The target was a DUF1905 domain-containing protein.

Target sequence: MDFDQSYEISGEVVLWNFEKGSWHFFVIPSEIADEIKFFNANKLRGFRSLKVKATIGETIFATSIFPDSKSGGYFLPLKASVRKSENIVAGDIIMVQLSL

Starting minibinder sequence: QAAIDAIDEALDQEGKFSSEEERLLEEIIAAFIAVGQGDISPRLTRRIRRLAERIRRSGAAVLEQLFRQFIRAARRRRRRRANQ

Co-folded model of the target and the binder:
């Protein structure tokens, strides 16, 4: 029994600094992550990442989400083209639609 | 100065990767997150060493570059903890 799952999530943009730049993530809270895991257990690959389609504002992009073992949530990577299109910076609270 | 963000470049090229290269990218990212969150377990260290070998065999320059950045970031985190 298949059906599309869509989530509208408000969350913080965080960043990791390394030598020549920064990598930005959107933080998916654990309550929502638990629901995603429950309804998508059959799609989980051996590394517990999950392929998603994300919409932020007018921008739609495909990516993977990765578990946050400390919070029990997920991280959604925010590549540079997406951040540029939607004027996203670290510390922002943004709304993301996720489709699985 | 235009620094190439290896993670963004790898994500932009994901559709061009073989299945093995895609798995390697996901493992690099998962390891990077785990180290950033403070995982220092011997199990993670062993996985990182095995991952390094698989990346070298792959011959994918983008993944090798990404992994080098990961190793540098991980060593800096250990140094800061030792100095504090």
């Amino acid at each position: 029994m298949d059906f599309d799952q869509s989530y509208e999530i408000s969350g913080e943009v965080v960043l990791w600094n390394f030598e020549k730049g920064s990598w930005h993530f959107f933080v998916i809270p654990s309550e929502i992550a638990d629901e995603i895991k429950f309804f998508n257990a059959n799609k989980l690959r051996g590394f517990r990442s999950l392929k998603v389609k994300a919409t932020i504002g007018e921008t739609i992009f495909a990516t993977s989400i990765f578990p946050d073992s400390k919070s029990g949530g997920y991280f959604l990577p925010l590549k540079a083209s997406v951040r540029k299109s939607e004027n996203i910076v670290a510390g922002d609270i943004i709304m993301v639609q996720l489709s699985l | 100065q235009a620094a190439i963000d290896a993670i963004d470049e790898a994500l932009d090229q994901e559709g061009k990767f073989s299945s093995e290269e895609e798995r390697l990218l996901e493992e690099i990212i998962a390891a990077f997150i785990a180290v950033g969150q403070g995982d220092i377990s011997p199990r993670l260290t062993r996985r990182i060493r095995r991952l390094a070998e698989r990346i070298r065999r792959s011959g994918a320059a983008v993944l090798e570059q990404l992994f080098r950045q990961f190793i540098r970031a991980a060593r800096r985190r250990r140094r800061r903890r030792a100095n504090q």

All structures and binding effects described here came from computation, and none was measured in an experiment.

## Design 1: Ile29

With tryptophan in place of Ile29, in the binder's second helix, the design scored below the parent sequence. The isoleucine had rested against the target's Trp23 and Phe66, whereas the mutant could not be placed on the target with confidence. A likely reading was that the space beside these aromatic rings suited a compact hydrophobic side chain and could not take an indole. Ile29 was kept.

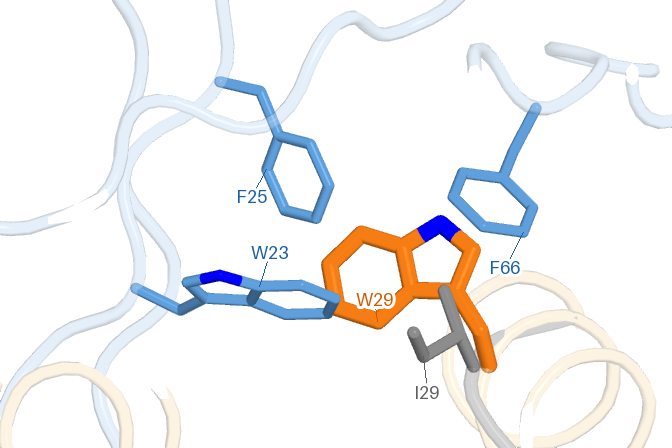
Tryptophan (orange) in place of Ile29 (gray), overlaid on the parent's pose, with the target's Trp23, Phe25 and Phe66 in blue. Dashes in these pictures mark polar contacts in a single prediction; the discussion ignores those that don't recur across predictions.

## Design 2: Asp8 and Glu27

Threonine in place of Asp8 and phenylalanine in place of Glu27 together scored about level with the parent sequence. In the first helix, Asp8 had touched the target's Lys79 and Ala80 and hydrogen-bonded to the Ala80 backbone; threonine kept only the Lys79 contact. In the second helix, Phe27 lay against the target's Phe47, as the glutamate had, and also reached Gly46. The binder's Gln1, Ile4 and Asp12 picked up packing contacts too. Gains and losses may have cancelled, and neither mutation was carried forward.

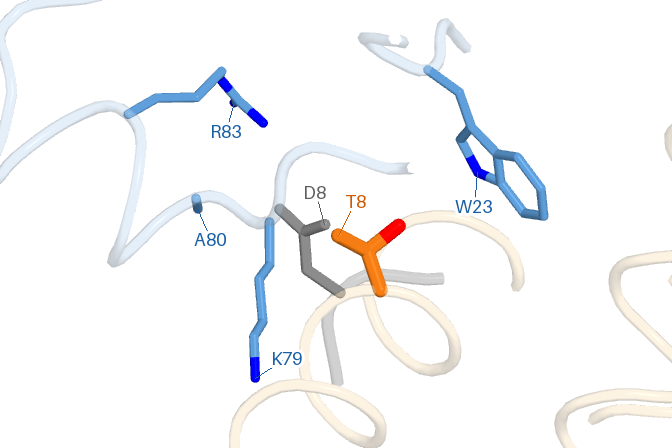
Threonine in place of Asp8, shown with the target's Trp23, Lys79, Ala80 and Arg83.

## Design 3: Arg23

Leucine in place of Arg23 made no clear difference to the score. Neither side chain at this second-helix position held a consistent contact with the target, so the new hydrophobic group apparently had nothing to cover. Elsewhere, the binder's Asp8 stopped packing against the target's Ala80, and Gln37 lost its hydrogen bond to the target's Ser69, without evident cost. The parent sequence stayed as it was.

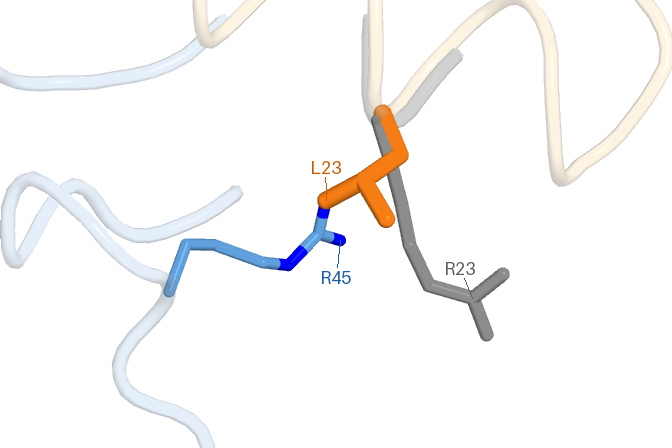
Leucine in place of Arg23, with the parent overlaid on the new pose and the target's Arg45 drawn.

## Design 4: Asp8

On its own, threonine in place of Asp8 scored below the parent sequence and was dropped. No reliable bound arrangement emerged to compare with the aspartate's contacts to the target's Lys79 and Ala80. Threonine lacks the carboxylate and, being branched at its beta carbon, is less comfortable in a helix; either could have mattered. Since the same mutation had been tolerated in design 2, the accompanying Phe27 may have compensated there.

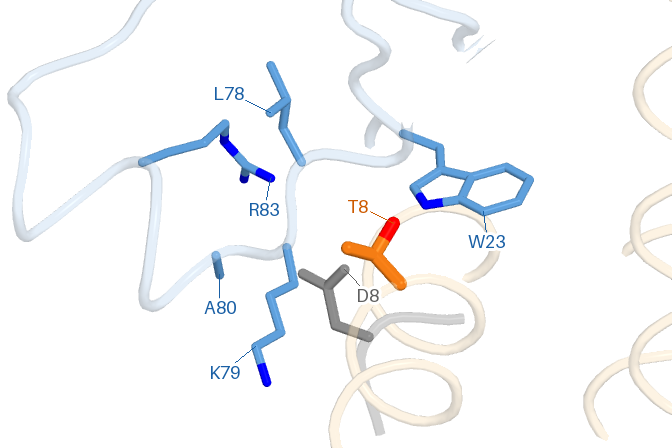
Threonine in place of Asp8, overlaid on the parent's pose beside the target's Trp23, Leu78, Lys79, Ala80 and Arg83.

## Design 5: Arg23

The design with methionine in place of Arg23 scored on a par with the parent sequence. Methionine only grazed the target's Arg45, while the binder's Ile4 gained a contact with the target's Phe18. Taken with the leucine result, this suggested that position 23 lay at the rim of the interface, where exchanging a positive charge for a hydrophobic group mattered little. Arg23 remained.

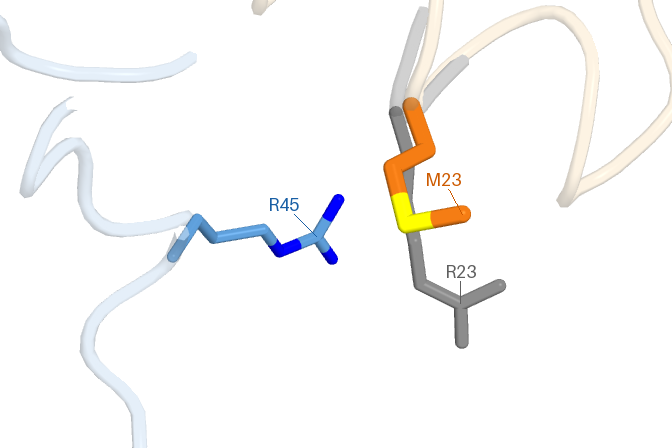
Methionine in place of Arg23 near the target's Arg45, with the parent superimposed on the new pose.

## Design 6: Glu26

Aspartate in place of Glu26, in the second helix, scored above the parent sequence. Both acids formed a salt bridge with the target's Arg45 and leaned on its Phe66, but the hydrogen bond moved from the target's Ser49 to Ser64. The binder's Asp5 also came against the target's Gly21 and Ser22, bonding to the Ser22 backbone. Aspartate carries the same charge on a shorter, less flexible side chain, which may have fitted this polar patch more closely. Asp26 became part of the parent sequence.

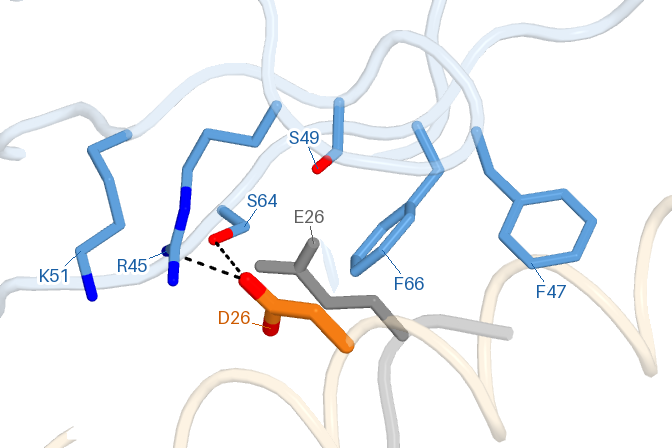
Aspartate in place of Glu26 among the target's Arg45, Phe47, Ser49, Lys51, Ser64 and Phe66.

## Design 7: Asp12 and Glu27

Glutamate in place of Asp12, combined with alanine in place of Glu27, scored above the parent sequence. In the first helix, Asp12 had only brushed the target's Lys79 and Ser81. The longer glutamate lay along Lys79 and hydrogen-bonded to both the backbone and the side chain of Ser81. Ala27 preserved the contact with the target's Phe47, while the binder's Asp5 lost its packing against the target's Ser22. Greater reach at position 12 and removal of a charge beside an aromatic ring were both plausible benefits, but they could not be separated. Both mutations were carried forward.

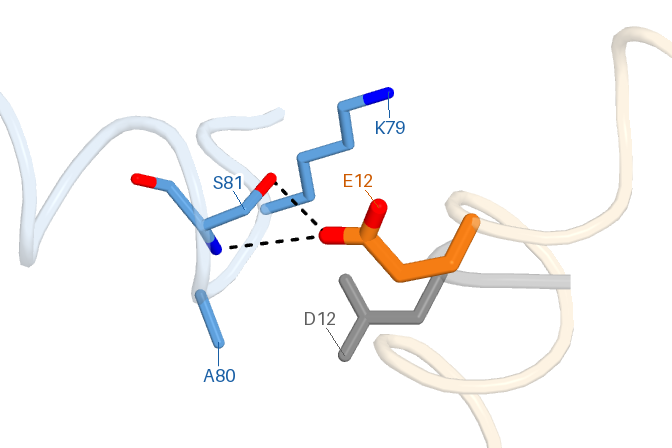
Glutamate in place of Asp12, with the target's Lys79, Ala80 and Ser81.

## Design 8: Arg76

Placing alanine in place of Arg76, in the fourth helix, took the score below that of the parent sequence. The arginine had formed a salt bridge with Glu19 in a target loop, and alanine made no lasting contact at all. The binder's Asp8 also lost its packing against the target's Ala80. Loss of the charge pair was the simplest explanation, though a side chain too short to reach Glu19 in any way could equally have been the problem. Arg76 was retained.

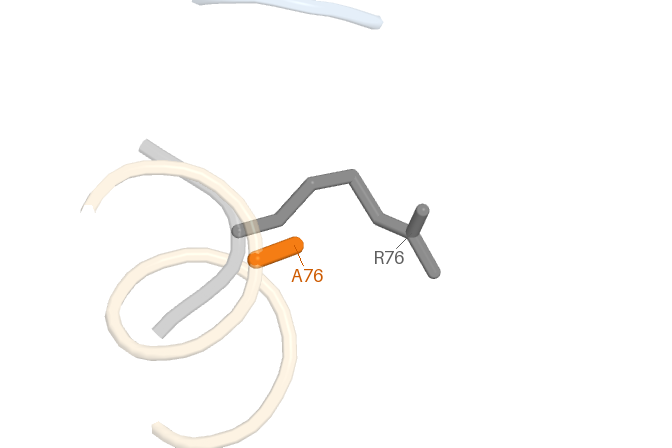
Alanine in place of Arg76, with the parent overlaid on the new pose and no target residue near enough to draw.

## Design 9: Gln1

Arginine in place of Gln1 left the score essentially unchanged. At the binder's N-terminal tip, glutamine had made only a glancing contact with the target's Lys20, and arginine found no regular partner. A contact appeared between the binder's Ala31 and the target's Phe47, without apparent benefit. The terminal side chain seemed to contribute little, and the mutation was not adopted.

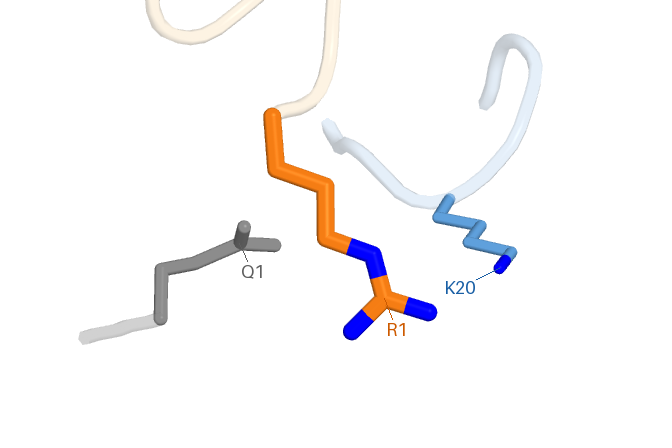
Arginine in place of Gln1 near the target's Lys20, with the parent laid over the new pose.

## Design 10: Ala30 and Phe32

With proline in place of Ala30 and leucine in place of Phe32, the design scored far below the parent sequence. Ala30 had sat against the target's Phe47 and Phe66, and proline kept only Phe66. Leu32 touched the target's Trp23, as phenylalanine had. Along the same helix, Asp26 and Ile33 both lost contact with the target's Phe66, and Gln37 lost its hydrogen bond to the target's Ser69. Proline cannot donate a backbone hydrogen bond, so a distorted second helix was a reasonable suspicion, although this pair alone could not assign the blame. The design was discarded.

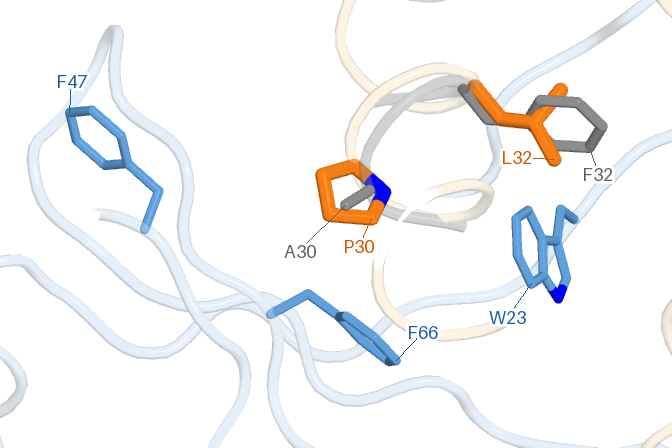
Proline in place of Ala30 and leucine in place of Phe32, with the target's Trp23, Phe47 and Phe66.

## Design 11: Leu11

Aspartate in place of Leu11, in the first helix, scored below the parent sequence. Both residues touched the target's Lys79, but the new acid formed no salt bridge with it. The binder's neighbouring Glu12 lost its Lys79 contact and its hydrogen bonds to the target's Ser81. New contacts from the binder's Ala31 and Phe70, to the target's Phe47 and Trp23 respectively, did not make up the difference. Another negative charge, on a residue that favors helices less than leucine does, may have unsettled this acidic stretch. Leu11 stayed.

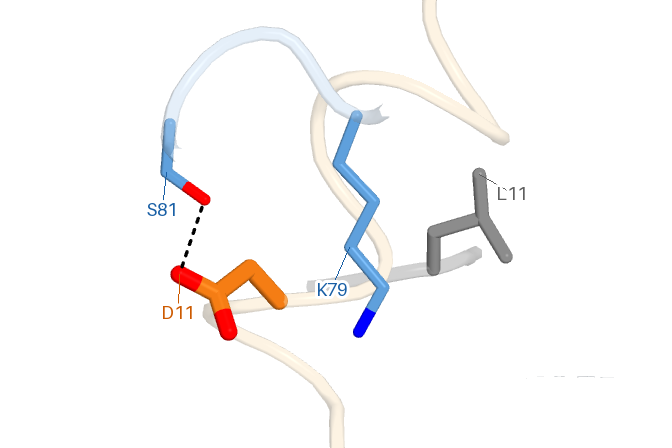
Aspartate in place of Leu11 beside the target's Lys79 and Ser81, with the parent overlaid on the new pose.

## Design 12: Asp5

Threonine in place of Asp5 lifted the score above that of the parent sequence. The aspartate, early in the first helix, had touched the target's Gly21, whereas threonine had no persistent contact, so its own interactions did not explain the result. Nearby, the binder's Ile4 settled onto the target's Phe18 and Trp23. The binder's Asp8 gained a hydrogen bond to Trp23 while giving up packing against the target's Ala80 and a salt bridge with the target's Arg83. The effect was probably indirect, with the helix engaging the aromatic surface more fully. Thr5 was carried forward.

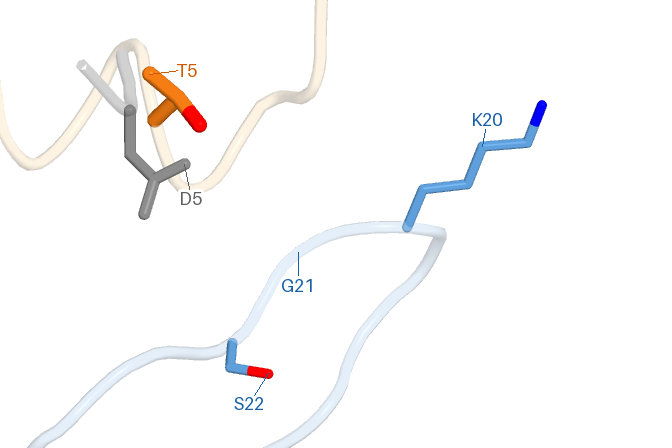
Threonine in place of Asp5, with the target's Lys20, Gly21 and Ser22.

## Design 13: Ala73

The design carrying leucine in place of Ala73, in the fourth helix, scored below the parent sequence. Leucine kept alanine's contact with the target's Phe18 and added Glu19, and the binder's Gln37 reached the target's Trp16. However, the binder's Phe32, Ile33 and Arg77 lost their respective contacts with the target's Trp16, Trp23 and Phe18. The larger side chain may have acted as a wedge, holding other residues away from the aromatic rings. Ala73 was kept.

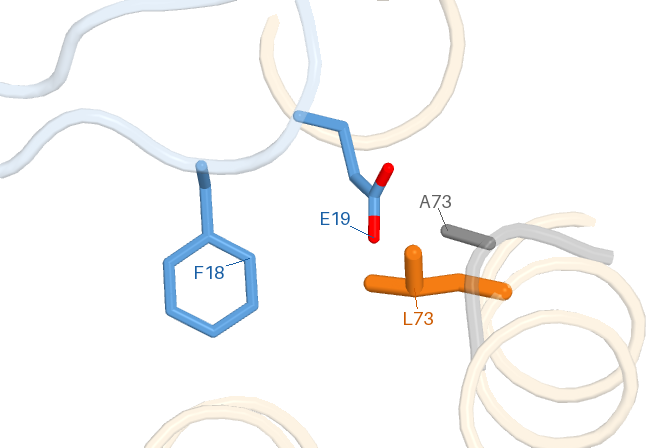
Leucine in place of Ala73, next to the target's Phe18 and Glu19.

## Design 14: Arg76 and Arg77

Tyrosine in place of Arg76, together with histidine in place of Arg77, scored about even with the parent sequence. Tyrosine replaced the salt bridge to the target's Glu19 with packing against the same residue, and histidine maintained the contact with the target's Phe18. Set beside the alanine in design 8, this suggested that position 76 needed to reach Glu19 but did not strictly need a charge, though His77 could have contributed. Neither mutation was taken up.

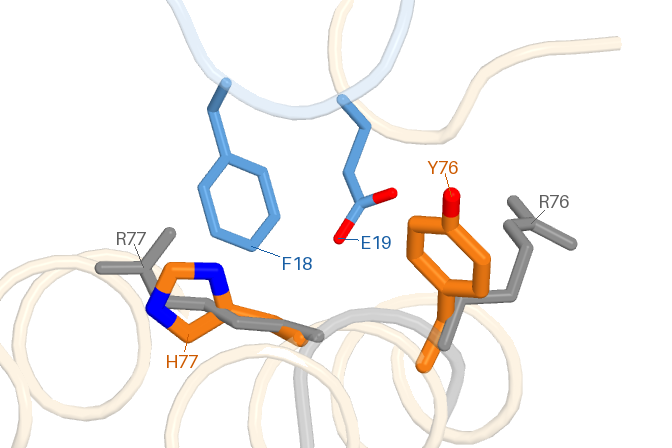
Tyrosine in place of Arg76 and histidine in place of Arg77, with the target's Phe18 and Glu19.

## Design 15: Ala27 and Gln37

Lysine in place of Ala27 and aspartate in place of Gln37 sent the score far below that of the parent sequence. Lys27 still touched the target's Phe47. Further along the second helix, Gln37 had hydrogen-bonded to the target's Asp68 and Ser69 and rested on Lys70; aspartate kept only the Ser69 bond and brought its negative charge close to Asp68. The binder's Ile4 and Asp8 also lost the aromatic contacts gained in design 12, and Asp8 returned to the target's Arg83. Repulsion between the acids was a likely cause, but the lysine could not be ruled out. Both mutations were dropped.

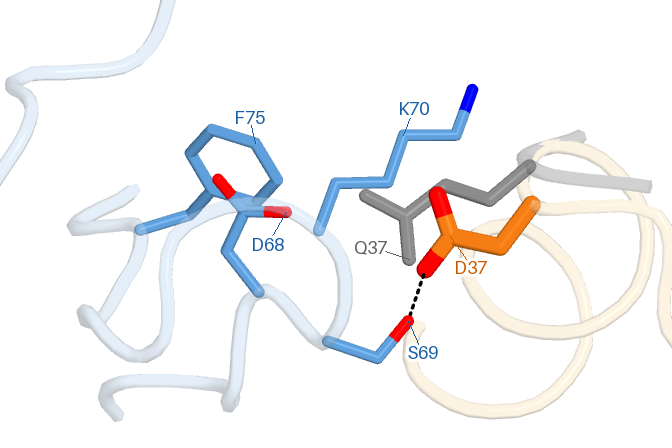
Aspartate in place of Gln37, with the target's Asp68, Ser69, Lys70 and Phe75.

## Design 16: Phe32

Leucine in place of Phe32, this time alone, scored above the parent sequence and was kept. Leucine touched the same target residues as phenylalanine: Trp16, Phe18 and Trp23. The binder's Val35 now reached Phe18, and its Arg47, in the third helix, hydrogen-bonded to the backbone of the target's Gly46. In exchange, the binder's Glu12 lost a bond to the backbone of the target's Ala80, and Ile33 left the target's Trp23. The smaller side chain may have let the helix seat better against the rings. The result also pointed to proline as the trouble in design 10, although the parent sequence had since changed.

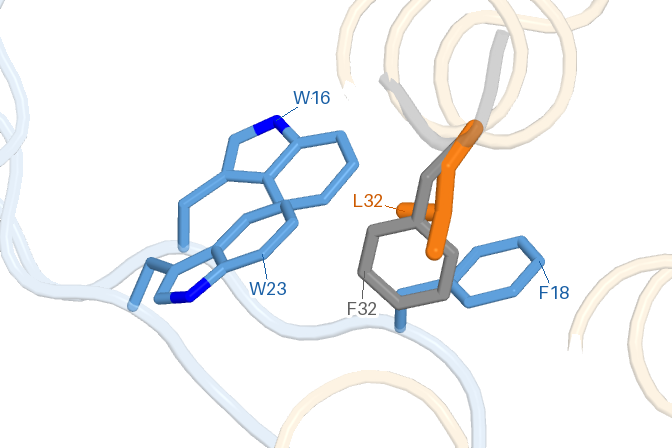
Leucine in place of Phe32, against the target's Trp16, Phe18 and Trp23.

## Resulting sequence and interface

Design 16 was the best overall and scored far above the starting sequence, with a confidently predicted interface. It carried threonine in place of Asp5, glutamate in place of Asp12, aspartate in place of Glu26, alanine in place of Glu27 and leucine in place of Phe32.

Final sequence: QAAITAIDEALEQEGKFSSEEERLLDAIIAALIAVGQGDISPRLTRRIRRLAERIRRSGAAVLEQLFRQFIRAARRRRRRRANQ

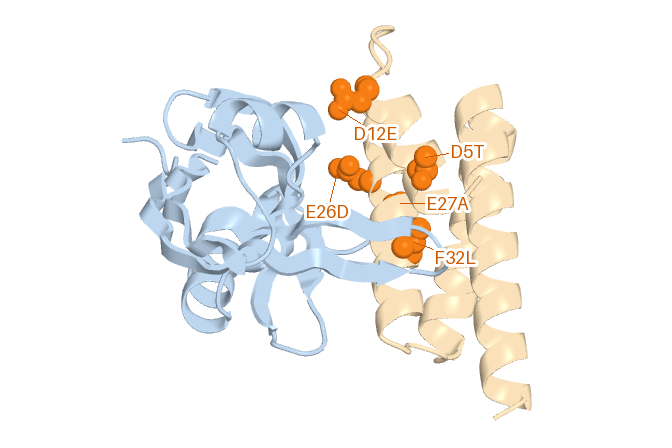
The whole final complex, with the target in pale blue, the binder in pale orange and the side chains that differ from the start as orange spheres.

The predictions favored a binder that covered the target's aromatic surface with modestly sized aliphatic side chains. The binder's Ile29, Leu32, Ile33 and Val35, supported by Ile4 and Ile7, together covered the target's Trp16, Phe18, Trp23, Phe25, Phe66 and Phe75. Alanines at binder positions 27, 30 and 31 lay against the target's Phe47, and Ala73 against its Phe18.

Around this core, the predictions favored a short acid at binder position 26 for the target's Arg45 and Ser64, and a neutral hydrogen-bonding residue at 37 for its Asp68 and Ser69. The binder's Glu22 paired with the target's Lys51, and Asp8 bonded to the target's Trp23. Threonine was preferred to aspartate at position 5. A long fourth-helix side chain reaching the target's Glu19 also appeared useful, with Arg80 rather than Arg76 supplying the salt bridge in the final model. The case for Glu12 was less certain, since it arrived with Ala27 and was not among the final contacts.

The predictions disfavored extra bulk at binder positions 29 and 73, threonine alone at 8, aspartate at 11 and alanine at 76. On the evidence of paired mutations, they also argued against proline within the second helix and against an acid facing the target's Asp68.